User: A loop tyrosine stands out in the site my nanobody is aimed at, on the receptor-binding domain of mouse ephrin-A1.

Target: ADRHIVFWNSSNPKFREEDYTVHVQLNDYLDIICPHYEDDSVADAAMERYTLYMVEHQEYVACQPQSKDQVRWNCNRPSAKHGPEKLSEKFQRFTPFILGKEFKEGHSYYYISKPIYHQESQCLKLKVTVNGKITHNPQAHVNP

Starting nanobody: QVQLVESGGGVVQPGRSLRLSCAASGFTSIPFVEGWYRQAPGKQRELVASIHIFYGSTNYADSVKGRFTISRDNSKNTMYLQMNSLKPEDTAVYYCATWVWDEVRVRRYWGQGTQVTVSS

The two are predicted to dock like this:
Amino acid sequence: ADRHIVFWNSSNPKFREEDYTVHVQLNDYLDIICPHYEDDSVADAAMERYTLYMVEHQEYVACQPQSKDQVRWNCNRPSAKHGPEKLSEKFQRFTPFILGKEFKEGHSYYYISKPIYHQESQCLKLKVTVNGKITHNPQAHVNP
Amino acid sequence: QVQLVESGGGVVQPGRSLRLSCAASGFTSIPFVEGWYRQAPGKQRELVASIHIFYGSTNYADSVKGRFTISRDNSKNTMYLQMNSLKPEDTAVYYCATWVWDEVRVRRYWGQGTQVTVSS
């Protein structure tokens, strides 16, 4: 199982691309790293803070979550002593946990953010594709 | 190699204007804050103006509000400080500064400074 890292901040040039996409295999991990500032390197008003949402494709295109139930994580501890906070997702097919998210091969999943400091000039958003094959017509498969 | 190069400083009479420029090169990540600081002899370096690239917000020291304007030309990767109605107390070395994420750490870069002198 591999671990993928995304730095969720406005300096990450991947977010300027139209379709920032991370490709994972089933049972891989994704770490979304919140903004973090050591000491007094950045004034508090300039610190980035985000609410992260897992959304459907329509909401990803619009960069607009529909409800607070879609909140996946809050990046709201930019000065935490232990270092940056993170959301860690395991892209597992099945989970025994109540409200655990199940992920399917060949499907894409979408994350967006909204600044807690409420002005934004562009949407920070991410597509995650769980690699794998979905055969649309398995009965038509013919062994050469 | 990261470089910040200031230009536009000089000697001017009170009430006149100057425009400072800061050209940035060599960055692999996008800055999230850019700004101008100044340091007069015997004083600590102080913020003059800043702009948050992503949020678009600006911040000014009280002593320069209404007189100075920070702006950025993204096509030239250049930040500007328009300084109007200059006063003798604006005399200082002016430094541009840029903050960028180096993945897990914020890095702050300074230019070499440009002298602004306001005197009769």
């Amino acid at each position: 199982a591999d671990r993928h890292i995304v730095f969720w901040n406005s300096s990450n040039p991947k977010f300027r691309e139209e379709d920032y996409t991370v490709h994972v295999q089933l049972n891989d991990y994704l770490d979304i790293i919140c903004p973090h500032y050591e000491d007094d390197s950045v004034a508090d008003a300039a610190m980035e803070r985000y609410t992260l949402y897992m959304v459907e494709h329509q909401e990803y295109v619009a960069c607009q979550p529909q409800s607070k139930d879609q909140v996946r994580w809050n990046c709201n501890r930019p000065s935490a002593k232990h270092g940056p906070e993170k959301l860690s997702e395991k892209f597992q097919r099945f989970t025994p946990f109540i409200l655990g998210k199940e992920f399917k091969e060949g499907h894409s999943y979408y994350y967006i953010s909204k600044p807690i400091y409420h002005q934004e000039s562009q949407c920070l958003k991410l597509k995650v594709t769980v690699n794998g094959k979905i055969t649309h017509n398995p009965q038509a498969h013919v062994n050469p | 190699q990261v470089q910040l190069v200031e230009s536009g400083g000089g000697v001017v009479q009170p009430g006149r204007s100057l425009r400072l420029s800061c050209a940035a090169s060599g960055f692999t990540s996008i800055p999230f804050v850019e700004g101008w600081y100044r340091q007069a002899p015997g004083k600590q370096r102080e913020l003059v103006a800043s702009i948050h690239i992503f949020y678009g917000s600006t911040n000014y020291a009280d002593s320069v509000k209404g007189r100075f304007t920070i702006s950025r030309d993204n096509s030239k990767n250049t930040m500007y400080l328009q300084m109007n109605s200059l006063k003798p107390e604006d005399t200082a070395v002016y430094y541009c500064a840029t903050w960028v994420w180096d993945e897990v750490r914020v890095r702050r870069y300074w230019g070499q400074g440009t002298q602004v002198t306001v005197s009769s």

Does Tyr55Phe + Ser57Thr help or hurt?

Model: All structures and binding effects here are computed, not measured. Numbering is sequential along each chain; changes are the binder's, and the residues they touch are the target's.

Tyr55 rests against Glu48 and Pro115, while Ser57 has no steady partner. The pair is predicted to help slightly and is kept, so the next step builds on it. Phe55 retains both contacts and both new residues reach His118, suggesting the tyrosine's hydroxyl is dispensable.

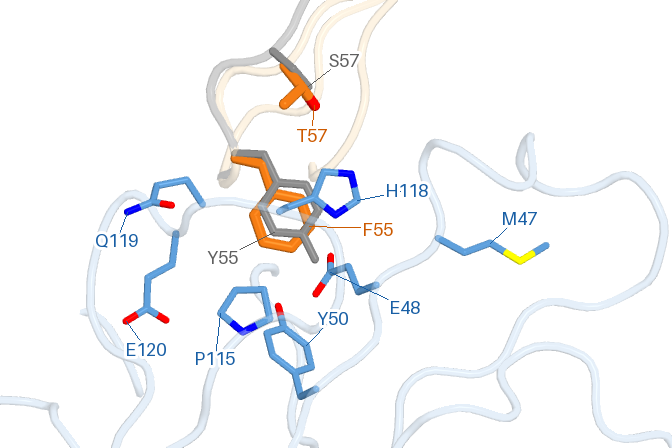
Tyr55Phe + Ser57Thr, with old side chains gray, new ones orange, and target residues including Glu48, Pro115 and His118 blue. The close-ups each come from a single predicted structure, whose polar contacts are dashed; the text follows the consensus of the predictions, so the two can differ.

User: Does Trp99Ile + Val106Tyr make it a weaker binder?

Model: In CDR3, Trp99 now touches Val42, and Val106 touches Tyr37. Yes, it is predicted to be far weaker, and is dropped. No reliable pose emerges, so contacts cannot explain why.

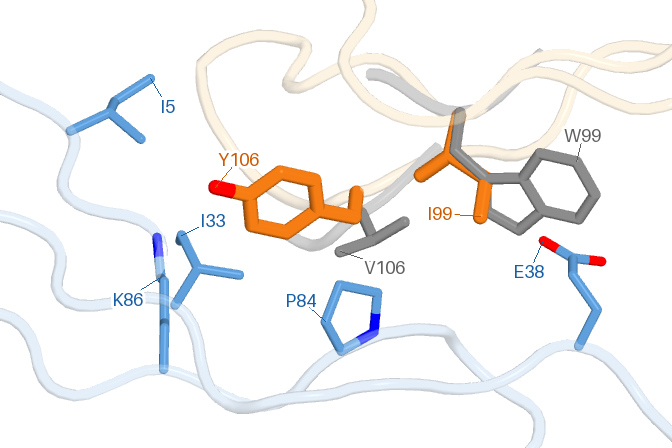
Trp99Ile + Val106Tyr, with the old binder overlaid on the new pose, near target Ile33, Glu38 and Pro84.

User: Classify Ser29Asn + Trp99Val as affinity-enhancing, affinity-reducing or neutral.

Model: Ser29 grazes Ser11, and Trp99 lies against Val42. The prediction is probably affinity-reducing, so both stay. Asn29 gains packing against Ser11 and Pro13, but Val99 has no lasting contact, perhaps being too short to replace the indole ring.

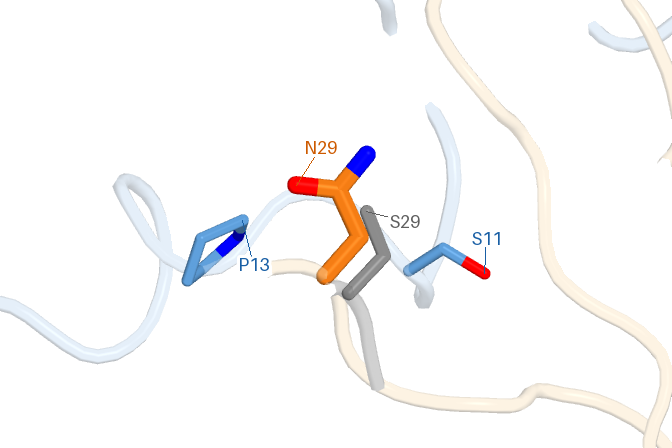
Ser29Asn beside target Ser11 and Pro13.

User: Good or bad for binding: Trp101His + Val104Ala?

Model: Trp101 sits among Asn9, Ser11, Pro35, His36 and Tyr37; Val104 meets Phe7 and Pro84. Very good, by prediction, and this becomes the best design so far. His101 hydrogen-bonds to Tyr37 and, through its backbone, to Ser11, while Ala104 still touches Phe7. A smaller polar ring may suit this partly polar patch, though either change could contribute.

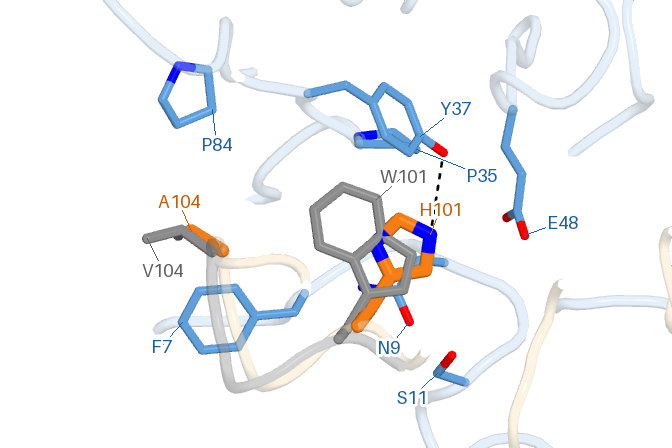
Trp101His + Val104Ala among target Phe7, Asn9, Ser11 and Tyr37.

User: Does Val33Leu + Ile53Thr + Val100Thr help or hurt?

Model: Val33 skims Ala46, Val100 skims Ser11, and Ile53 has no regular partner. The trio is predicted to help and carries forward. The longer Leu33 settles against Ala46, and binder Trp99 gains a hydrogen bond to Ser41. Closer packing may be the reason, although the threonines, which add no contacts, could matter indirectly.

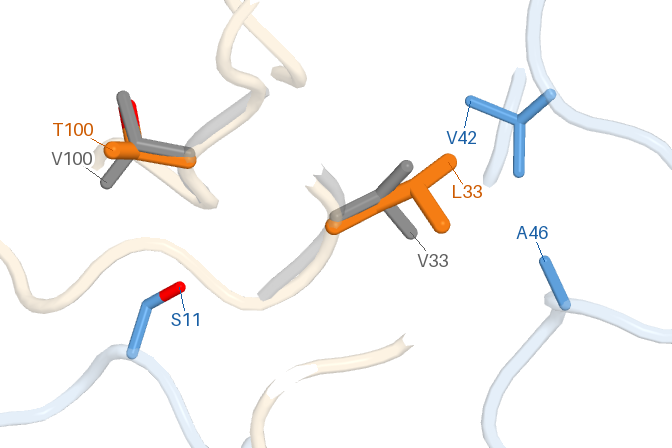
Val33Leu + Val100Thr with target Ser11, Val42 and Ala46.

User: Would Thr53Ile + Glu103Gly weaken binding?

Model: Thr53 makes no steady contact, and Glu103 leans on Phe7. Yes, predicted binding is far weaker, so neither is adopted. The model finds no dependable placement. Since earlier designs tolerate Ile53, glycine loosening CDR3 is a plausible but unproven cause.

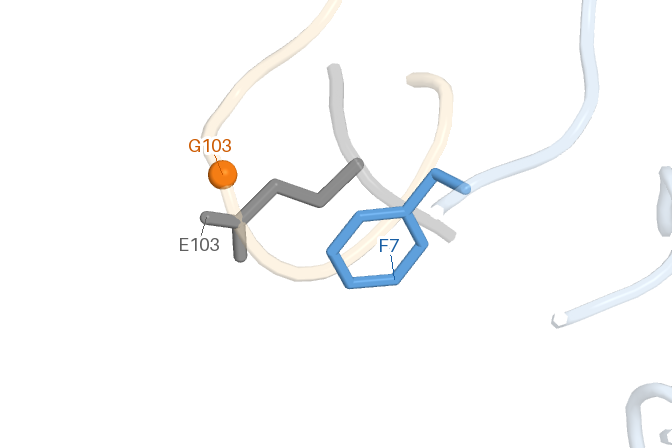
Glu103Gly beside target Phe7.

User: How would you classify Ser29Gly + Ile30Glu: enhancing, reducing or neutral?

Model: In CDR1, Ser29 brushes Ser11 and Pro13. Ile30 packs against both and Arg16, with backbone hydrogen bonds to Ser11. The variant is computed to be strongly affinity-reducing and is discarded. Its pose is uncertain; a charge may sit poorly against the proline, or glycine may slacken the loop.

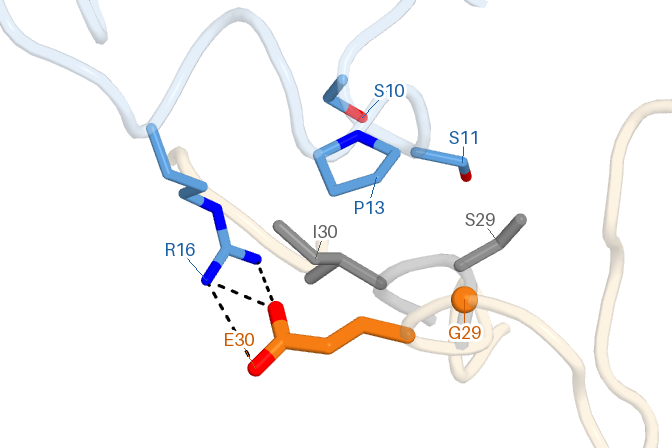
Ser29Gly + Ile30Glu near target Ser11, Pro13 and Arg16.

User: Is Phe54Tyr + Thr100Ser good or bad for binding?

Model: Phe54, in CDR2, nestles among Ser10, Tyr50, Glu120, Gln122 and Leu124, its backbone bonded to Ser121. Thr100 only grazes Ser11. Neither good nor bad, in the prediction, so the best design so far stands. Tyr54 keeps the packing and adds hydrogen bonds to Glu120 and the Gln122 backbone, which may merely repay the cost of taking its hydroxyl out of water.

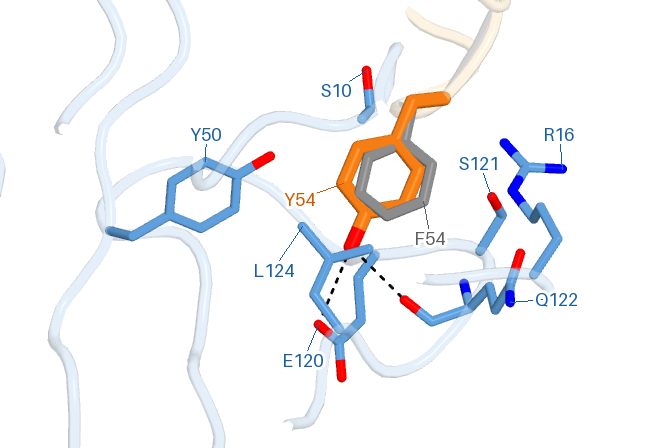
Phe54Tyr among target Tyr50, Glu120, Ser121 and Gln122.

User: Does Phe55Ser + Thr57Asn + His101Leu help or hurt?

Model: Phe55 contacts Glu48, Pro115 and His118, Thr57 just reaches His118, and His101 bonds to Tyr37 and Ser11. It hurts predicted binding greatly and is set aside. Ser55 and Asn57 meet Gln119 instead, and Leu101 cannot hydrogen-bond to Tyr37. Losing both aromatic packing and that bond likely outweighs the new contacts.

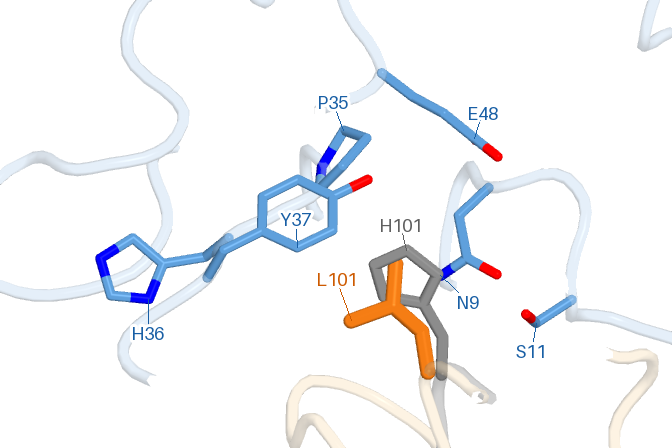
His101Leu near target Asn9, Ser11 and Tyr37.

User: I wonder whether Thr57Arg + His101Trp + Ala104Pro makes a weaker binder.

Model: Thr57 is at the edge of His118, His101 holds Tyr37, and Ala104 touches Phe7. Yes, far weaker as modelled, and it is not kept. With no trustworthy pose, the contacts offer no explanation.

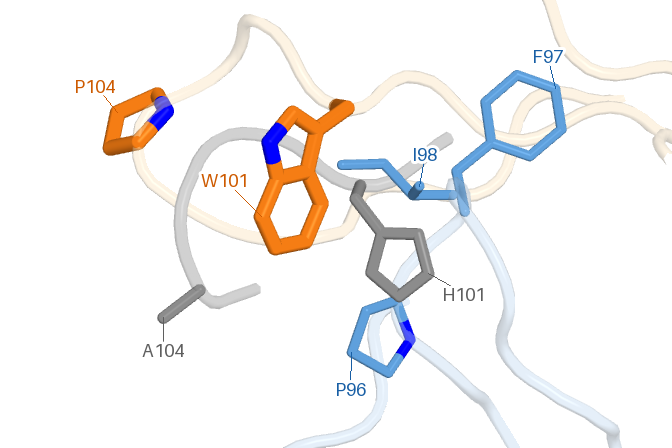
His101Trp + Ala104Pro, with the old binder overlaid on the new pose, near target Pro96, Phe97 and Ile98.

User: Classify Phe54Leu + His101Thr by its effect on affinity.

Model: Phe54 reaches Tyr50 and Leu124 in its pocket, while His101 contacts Asn9, Ser11, Pro35 and Tyr37. Affinity-reducing, by prediction, so both rings stay. Leu54 loses Tyr50 and Leu124, and Thr101 loses Pro35 and Tyr37. Both replacements seem too small for their spaces.

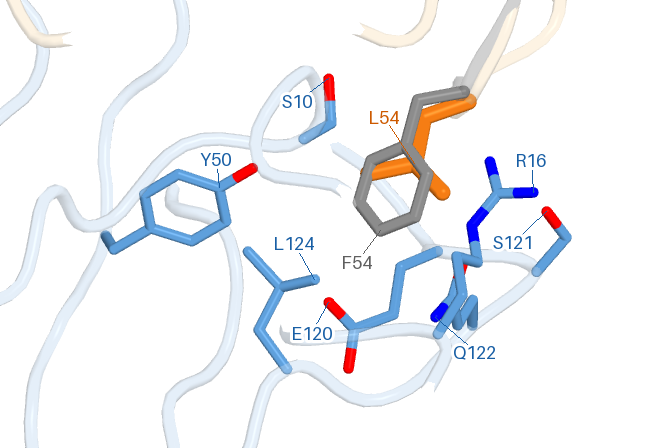
Phe54Leu with target Ser10, Tyr50 and Leu124.

User: Good or bad for binding: His52Thr + His101Trp?

Model: His52 lies against Ala46 and Glu48 and hydrogen-bonds to the Ala46 backbone; His101 bonds to Tyr37. The computed result is very bad, and the pair is dropped. Thr52 hardly reaches Ala46, and Trp101 trades the Tyr37 bond for one to the His36 backbone. Binder Phe54 also loses a backbone bond to Ser121, suggesting CDR2 sits less snugly.

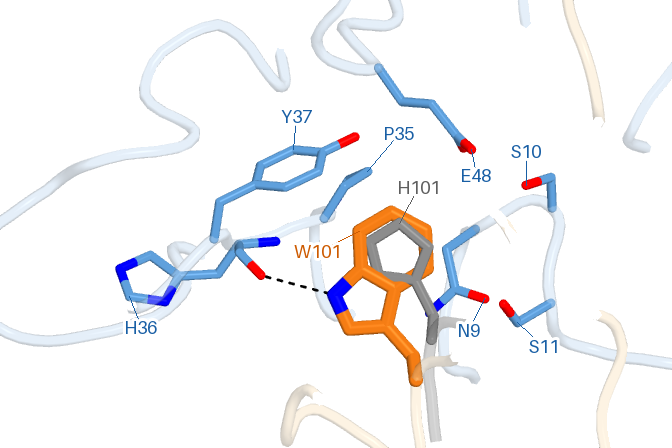
His101Trp among target Pro35, His36, Tyr37 and Glu48.

User: Does Ser29Phe + Phe54Gly + His101Phe help or hurt?

Model: Ser29 skims Ser11 and Pro13, Phe54 fills the pocket by Tyr50, and His101 bonds to Tyr37. It is expected to hurt and is not adopted. Phe29 gains nothing, Gly54 keeps only a backbone bond to Ser121, and Phe101 packs like histidine without the Tyr37 bond. The emptied pocket and missing bond could each contribute.

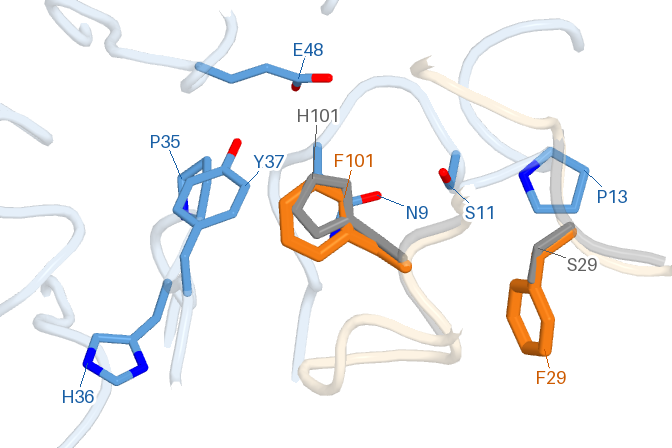
Ser29Phe + His101Phe near target Ser11, Pro13 and Tyr37.

User: Is the binder weaker with Ile30Trp + His52Met?

Model: Ile30 covers Ser11, Pro13 and Arg16, and His52 engages Ala46 and Glu48. Yes, weaker in the prediction, so the best design so far remains. Trp30 keeps isoleucine's contacts, whereas Met52 reaches His118 but gives up Glu48 and the Ala46 hydrogen bond. That loss may matter, though tryptophan's bulk could too.

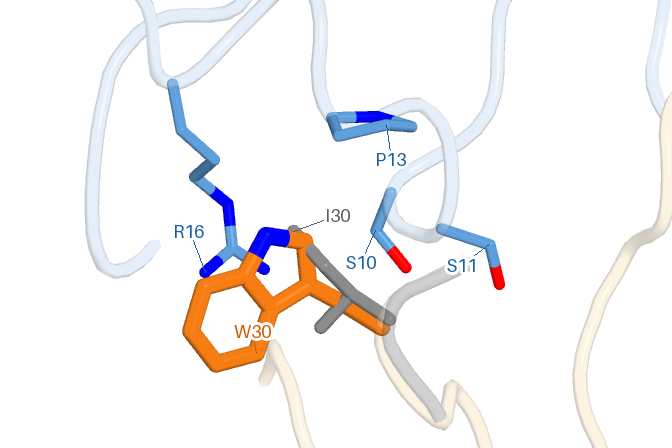
Ile30Trp beside target Ser11, Pro13 and Arg16.

User: Is Ile30His + His101Ala affinity-enhancing, affinity-reducing or neutral?

Model: Both old residues make backbone bonds to Ser11, with Ile30 also touching Pro13 and His101 holding Tyr37. It is modelled as affinity-reducing and is discarded. His30 loses steady contact, Ala101 only brushes Ser11, and the binder shifts, plausibly because two anchors go together.

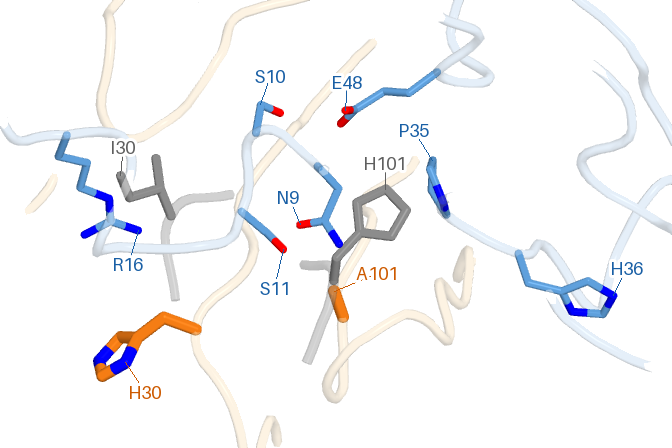
Ile30His + His101Ala near target Asn9, Ser11 and Arg16.

User: Which design is best overall, and what does this target want?

Model: The best carries Val33Leu + Ile53Thr + Tyr55Phe + Ser57Thr + Val100Thr + Trp101His + Val104Ala. It is predicted to bind far better than the start, with a confidently modelled interface.

Final sequence: QVQLVESGGGVVQPGRSLRLSCAASGFTSIPFLEGWYRQAPGKQRELVASIHTFFGTTNYADSVKGRFTISRDNSKNTMYLQMNSLKPEDTAVYYCATWTHDEARVRRYWGQGTQVTVSS

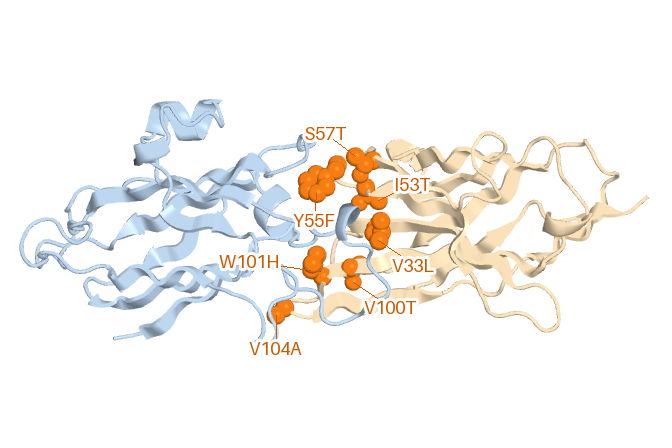
The final complex, target pale blue and binder pale orange, with side chains that differ from the start as orange spheres.

Because changes come in groups, preferences at single positions are inferences. In CDR3, the predictions favor histidine at 101, a compact ring that hydrogen-bonds to target Tyr37. Around it, they favor Trp99 against Ser41 and Val42, and Glu103 and a small Ala104 against Phe7.

In CDR2, they favor histidine at 52 for the Ala46 backbone, phenylalanine or tyrosine at 54 between Tyr50 and Leu124, and an aromatic ring at 55 against Pro115. In CDR1, they favor aliphatic side chains: Ile30 against Pro13, its backbone bonded to Ser11, and Leu33 against Ala46.

They disfavor combinations that shrink the binder's rings at 54, 55 or 99, replace Ile30 or either interface histidine, or put glycine at 103. Extra hydrogen bonds alone do not guarantee better predicted binding.